Q: A phenylalanine, set among alanines and asparagines, marks this site on Cmr5, a CRISPR type III-B/RAMP module-associated protein from Clostridia.

The target sequence is MGAIHDEMSKEAYEMVRKAGINNSEFRSLARAFPSMLQVNGLGNAIAFLYAKKNDQNKKDKKNEKDVKNVHDILYKEIECWTWRTLEHQQEEQAQKSENPKLPLDLMERITKLDSTGYRIYTDEIMHLCLWIKRFAEGMIKAEK

The starting minibinder, 64 residues long, is SKKERVKRRIYRLIRFLKEQGDPKNENAIRILEEFVRRLDLSDDEIDEIEHLLEFYQFAHGYDD

Computed backbone of the complex, before any changes:
Amino acid sequence: MGAIHDEMSKEAYEMVRKAGINNSEFRSLARAFPSMLQVNGLGNAIAFLYAKKNDQNKKDKKNEKDVKNVHDILYKEIECWTWRTLEHQQEEQAQKSENPKLPLDLMERITKLDSTGYRIYTDEIMHLCLWIKRFAEGMIKAEK
Amino acid sequence: SKKERVKRRIYRLIRFLKEQGDPKNENAIRILEEFVRRLDLSDDEIDEIEHLLEFYQFAHGYDD
Repeated sequence: MGAIHDEMSKEAYEMVRKAGINNSEFRSLARAFPSMLQVNGLGNAIAFLYAKKNDQNKKDKKNEKDVKNVHDILYKEIECWTWRTLEHQQEEQAQKSENPKLPLDLMERITKLDSTGYRIYTDEIMHLCLWIKRFAEGMIKAEK
Repeated sequence: SKKERVKRRIYRLIRFLKEQGDPKNENAIRILEEFVRRLDLSDDEIDEIEHLLEFYQFAHGYDD
């Protein structure tokens, strides 16, 4: 495979490290998310993250400190990775523009995909999320 | 217990999906039935399943 895919595991490691080694909610989401992709497909899985990341009212049941919206974390990780690896021609054009904006919103990109692009995105996201799951299982403590 | 509450939620979701009769739900039903049959679900697996239940409720418009 190409060199960019060799970097996927290194990036997934950093993604999990940045989510926090005590972020048990991220761990459990990362364990569940590949199933969401597999059973209901890319559109429903990403729409779920999109809806939950925008739900400010649900974050109040945290353990009094460092609350992070884990759906937002995972959404942005997938958003940035797929922008870099699957949209690099668009990234190059954006860098030439006077007002570069990176990355374009993941949900907006997904709604415009044809069937081939949908398959490519699904495969890439599944591979990334399996690495995230593996590292989350090894690096983050389960909720007690 | 938490394990028993989660298993009851899974049973209710399985019933809901079966009542819809949509063959696209057969894989989800199979997975959920396997979780219910397991006697040795860990706390890790329970926490994972709770995210899956939230997702299935979202995807199917099911109100628990």

How do they meet?

A: The binder's third helix runs from target R27 and R31 across to that phenylalanine, F48. All structures and binding effects here are computed, not measured, and may be mistaken. Each candidate is made from, and compared with, the best design so far, called the reference.

Q: Take F55D+F58M, in helix 3. Binder F55 lies against target M36, N40, N44, A45 and F48, and binder F58 against A47, F48 and A51. What happens?

A: The candidate is predicted to bind worse, with no reliable placement on the target. Removing both rings around target F48 probably costs hydrophobic packing.

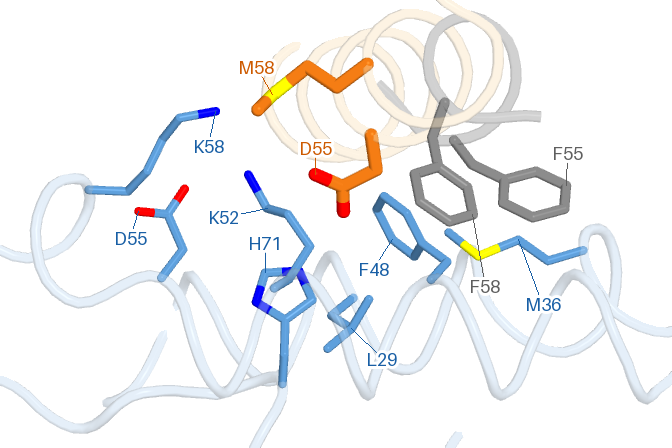
F55D+F58M overlaid on the reference pose near target M36 and F48, with old side chains gray, new ones orange and target residues blue. Dashes in these pictures mark polar contacts in a single prediction; the discussion ignores those that don't recur across predictions.

Q: What about F55Y+F58K, at the same pair flanking target F48?

A: The modelled interaction gets weaker, and its geometry is uncertain. A hydroxyl and a charge may be costly to bury, though their effects cannot be separated.

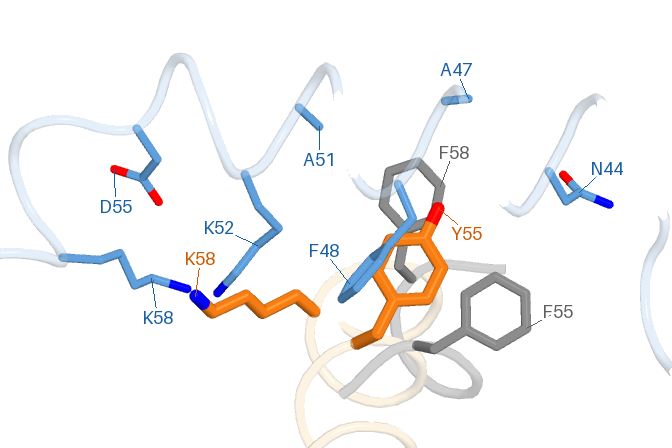
F55Y+F58K overlaid near target N44, F48 and A51.

Q: Binder D44 forms a salt bridge with target R27, while A59, further along helix 3, grazes target N40. How does D44E+A59Q fare?

A: It is expected to be a weaker binder. Both side chains grow, but without a dependable pose the cause is unclear.

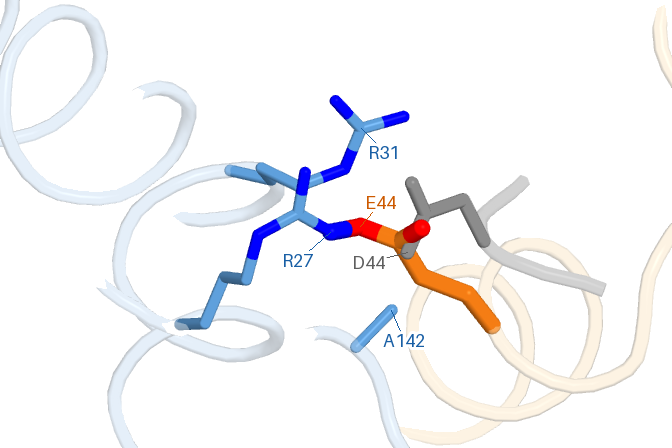
D44E beside target R27 and R31.

Q: And D47E+E48R? On the same helix, D47 brushes target S28 and E143, while E48 rests on target R31 and A32, pairing with the arginine's charge.

A: Predicted binding is worse, and no clear arrangement emerges. E48R plausibly turns attraction to target R31 into repulsion.

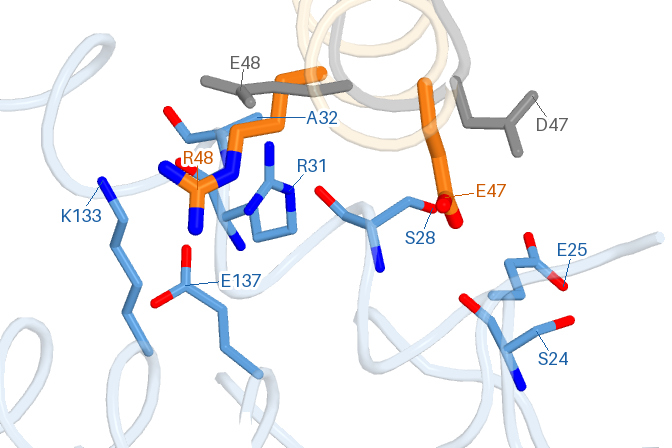
D47E+E48R overlaid near target S28, R31 and A32.

Q: Midway along helix 3, L52 touches target A32, and E54 lies on target F48 with a salt bridge to K52. What does L52F+E54S do?

A: It weakens the modelled interaction and leaves the docking uncertain. Either extra bulk or the missing carboxylate could be responsible.

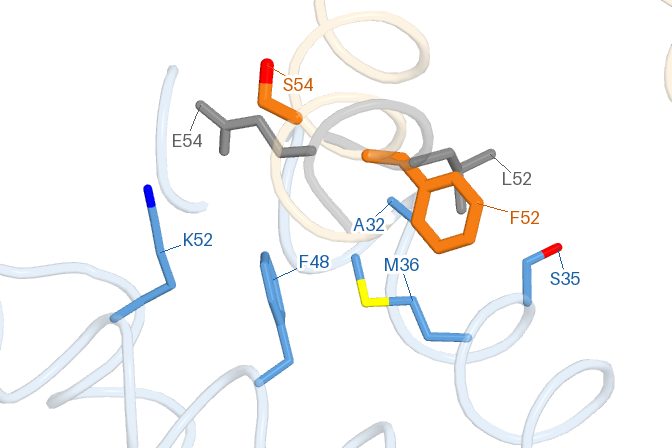
L52F+E54S overlaid near target A32, F48 and K52.

Q: Suppose F58I alone replaces the ring beside target A47, F48 and A51?

A: That is predicted to bind worse, with no trustworthy contacts to inspect. Isoleucine is also hydrophobic, so the ring's flat shape or reach probably matters.

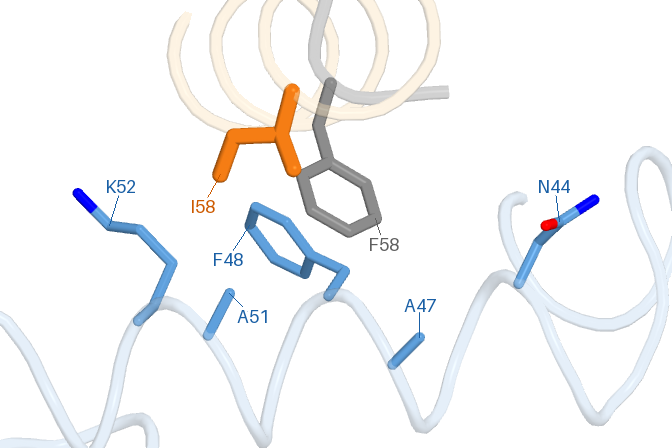
F58I beside target A47, F48 and A51.

Q: How about E54V, at the glutamate meeting target F48 and K52?

A: A weaker binder is expected, its position unresolved. Valine lacks the charge and suits helices less well, and either might contribute.

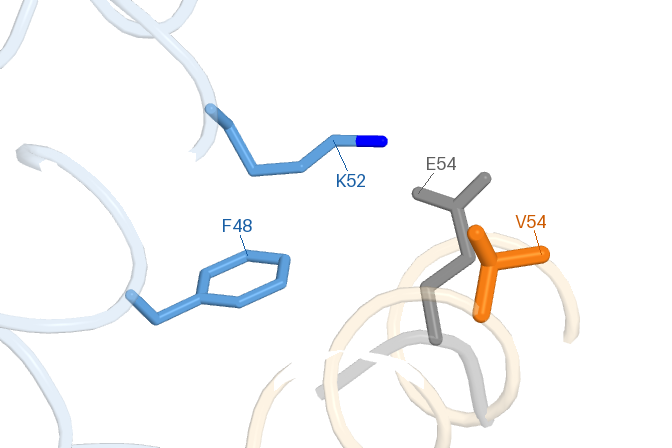
E54V overlaid near target F48 and K52.

Q: And E54F, putting a ring by those same residues?

A: The modelled interaction gets weaker, again without a settled pose. This position seems to prefer glutamate to a hydrophobic side chain, small or large.

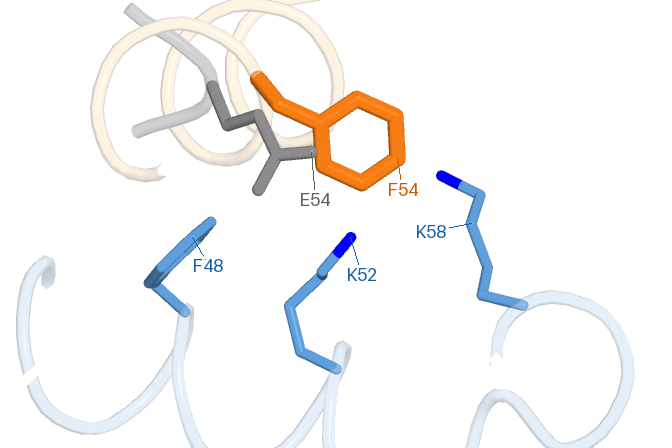
E54F overlaid near target F48, K52 and K58.

Q: D44Y+L52H changes the binder's partners for target R27 and A32. What follows?

A: It is predicted to bind worse and cannot be placed reliably. Losing an acid near arginines may hurt, as may a polar ring on a nonpolar patch.

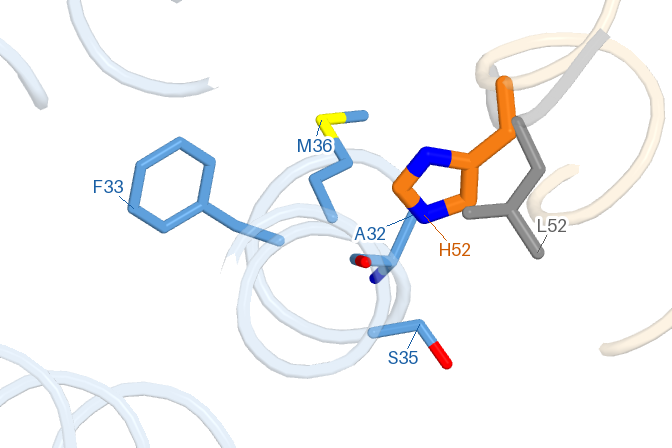
L52H overlaid near target A32, S35 and M36.

Q: Binder A28, in helix 2, just reaches target V39. What of A28W+L52F, which also replaces the leucine on target A32?

A: This candidate is expected to be a weaker binder. Its binding mode is unclear, though two larger side chains could crowd the interface.

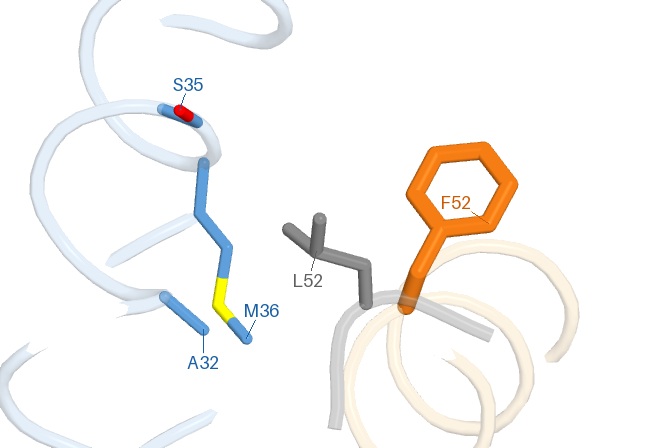
L52F beside target A32, S35 and M36.

Q: In helix 3, H51 hydrogen-bonds to target S28 and sits against S28 and L29, while binder D47 skims target S28 and E143. What comes of D47G+H51F?

A: The pair is predicted to bind better and becomes the reference. Binder F51 gives up the hydrogen bond but nestles against target E25, S28, L29 and H71, while G47 only grazes S28. Binder E54 loses its salt bridge to target K52, and binder Y56 its contact with V39. Broader packing by the new ring may outweigh those losses, but neither mutation is tested alone.

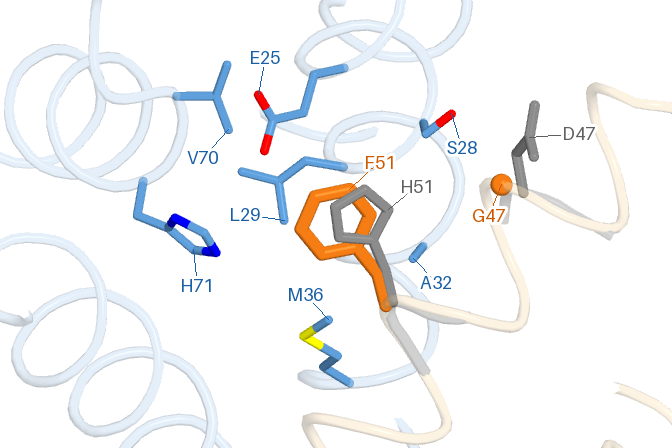
D47G+H51F beside target E25, S28, L29 and H71.

Q: From that reference, what does L52I do to the contact with target A32?

A: The modelled interaction weakens, and the placement becomes doubtful. The two side chains are isomers, so shape or helix preference is a likelier cause than size.

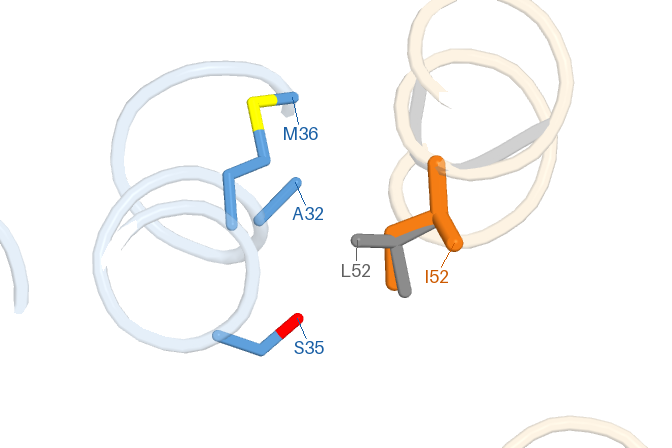
L52I beside target A32, S35 and M36.

Q: Binder E45, in helix 3, has no consistent contact with the target. How does E45Y compare?

A: It is expected to be a much stronger binder and is carried forward. Y45 only brushes target R31, but binder D44 trades packing on that arginine for a salt bridge and a backbone hydrogen bond. Binder F55 loses touch with target A45. The benefit may be indirect, through the arrangement around R31.

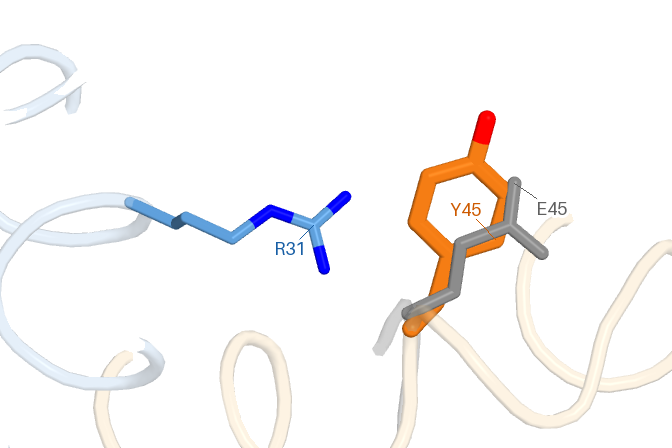
E45Y beside target R31.

Q: What about E48Y+F58S, replacing the acid on target R31 and A32 and the ring on target A47, F48 and A51?

A: Predicted binding is far worse, with no credible pose. Giving up a salt bridge and a hydrophobic contact probably loosens both ends of the interface.

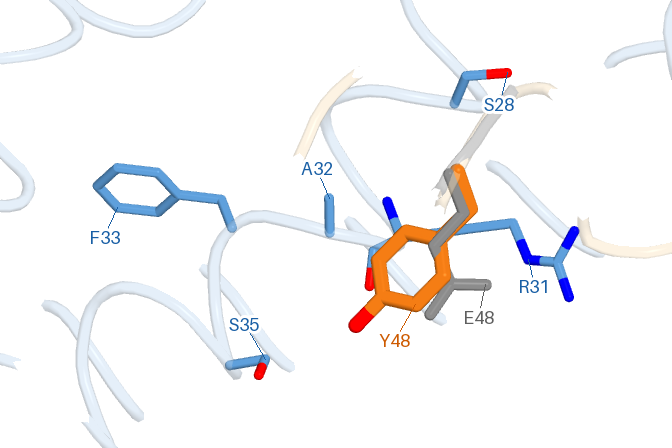
E48Y overlaid near target S28, R31 and A32.

Q: Binder D44 now pairs with target R27 and R31, and binder A59 has no steady partner. What does D44E+A59M give?

A: The modelled interaction gets stronger, making this the reference. E44 keeps only the salt bridge to target R31, M59 lies along target N40 and N44, and binder F55 regains target A45. Since D44E fares worse alongside A59Q, methionine's packing is a tempting explanation, but that comparison involves a different reference.

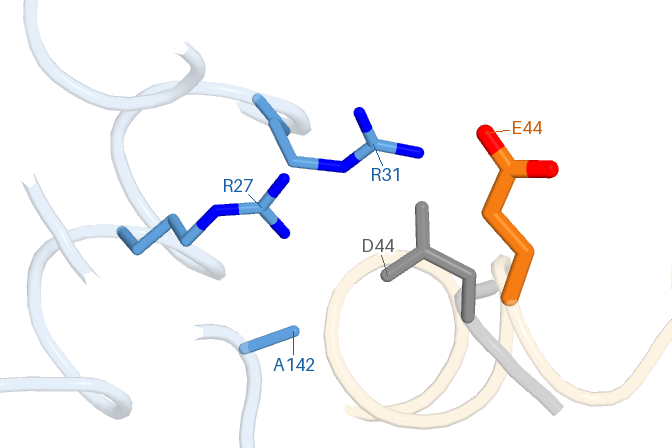
D44E with target R27, R31 and A142.

Q: Y45F removes the hydroxyl from the tyrosine grazing target R31. With what result?

A: It is predicted to bind far worse. F45 presses against target R31, but binder E44 loses its salt bridge there, and binder F51 and L52 lose contact with target V70 and M36, respectively. The hydroxyl may help keep the arginine positioned for charge pairing.

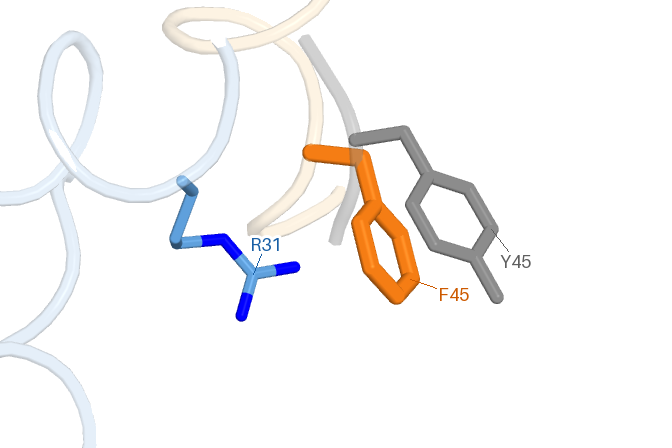
Y45F beside target R31.

Q: And E48Y by itself, at the glutamate that bridges to target R31 and touches A32?

A: The modelled interaction becomes much weaker, with no well-defined complex. This single mutation suggests that a ring cannot stand in for that salt bridge.

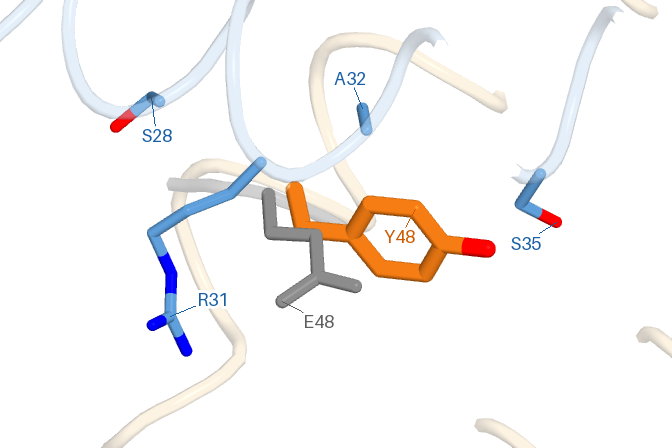
E48Y overlaid near target R31, A32 and S35.

Q: Binder L52 now covers target A32 and M36, and M59 meets target N40 and N44. How does L52F+M59Q do?

A: A much weaker binder is expected. F52 lies on target S35 and V39 instead, while Q59 touches and hydrogen-bonds to target N40 but leaves N44. Binder I31 gains target V39, and binder F51 loses V70. The larger ring may shift the helix, though the glutamine could share the blame.

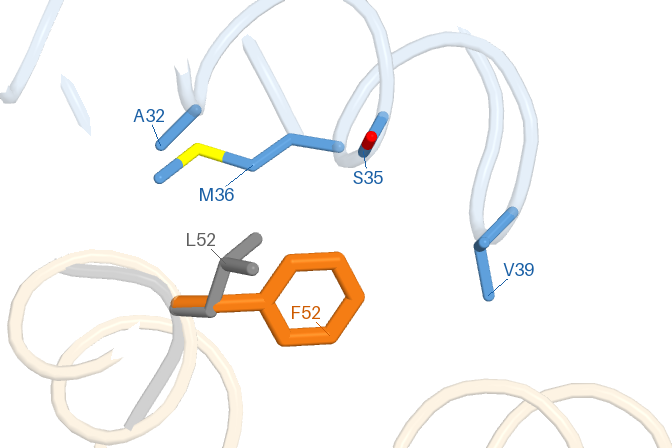
L52F beside target A32, S35, M36 and V39.

Q: What happens with E48I+F58Y, at the acid on target R31 and A32 and the ring on target A47, F48 and A51?

A: It is predicted to bind far worse, and its contacts cannot be trusted. Losing the salt bridge could be enough, so the added hydroxyl's effect remains unknown.

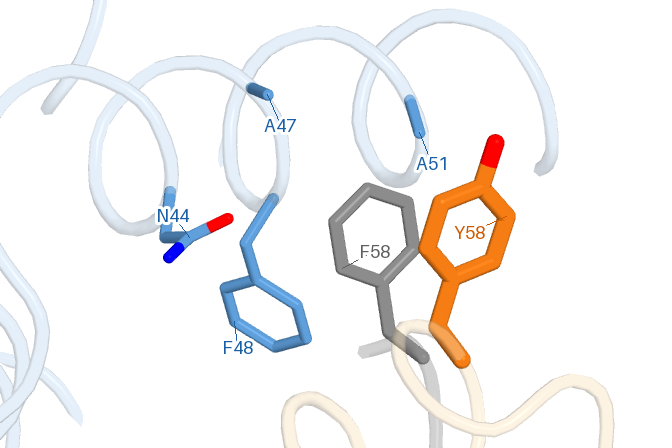
F58Y overlaid near target A47, F48 and A51.

Q: Which design is best overall?

A: The one carrying D44E+E45Y+D47G+H51F+A59M, which is predicted to bind far better than the start, with a confidently modelled interface.

Its sequence is SKKERVKRRIYRLIRFLKEQGDPKNENAIRILEEFVRRLDLSDEYIGEIEFLLEFYQFMHGYDD

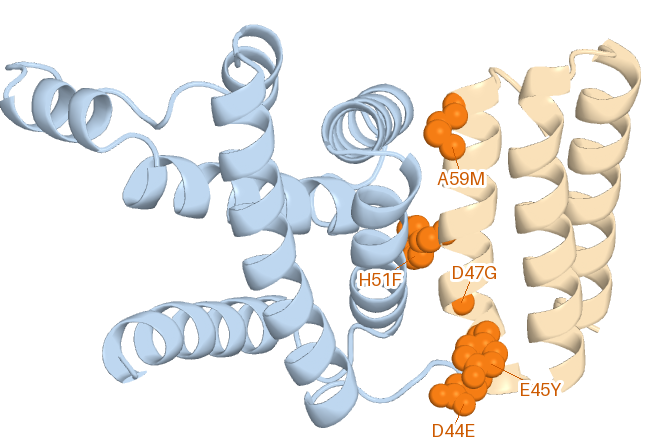
The final complex, with the target pale blue, the binder pale orange and side chains that differ from the start as orange spheres.

Q: So what does this target want from a binder?

A: The predictions favor a helix with acids at one end and closely fitted hydrophobic side chains along its face. Binder E44 and E48 pair with target R31, with tyrosine preferred to phenylalanine or glutamate at binder position 45. Binder F51 covers target L29, V70 and H71, and L52 fits target A32 and M36. Binder F55 and F58 flank target F48, and M59 reaches target N40 and N44. Binder E54 also lies on F48, while binder K2 forms a salt bridge with target E143 and Y56 hydrogen-bonds to target N40.

They disfavor replacing binder E48 or E54, swapping L52 for isoleucine or a ring, and exchanging F55 and F58 for polar or nonaromatic residues. Support is most direct at binder positions 45, 48, 52, 54 and 58, where single mutations isolate the effect.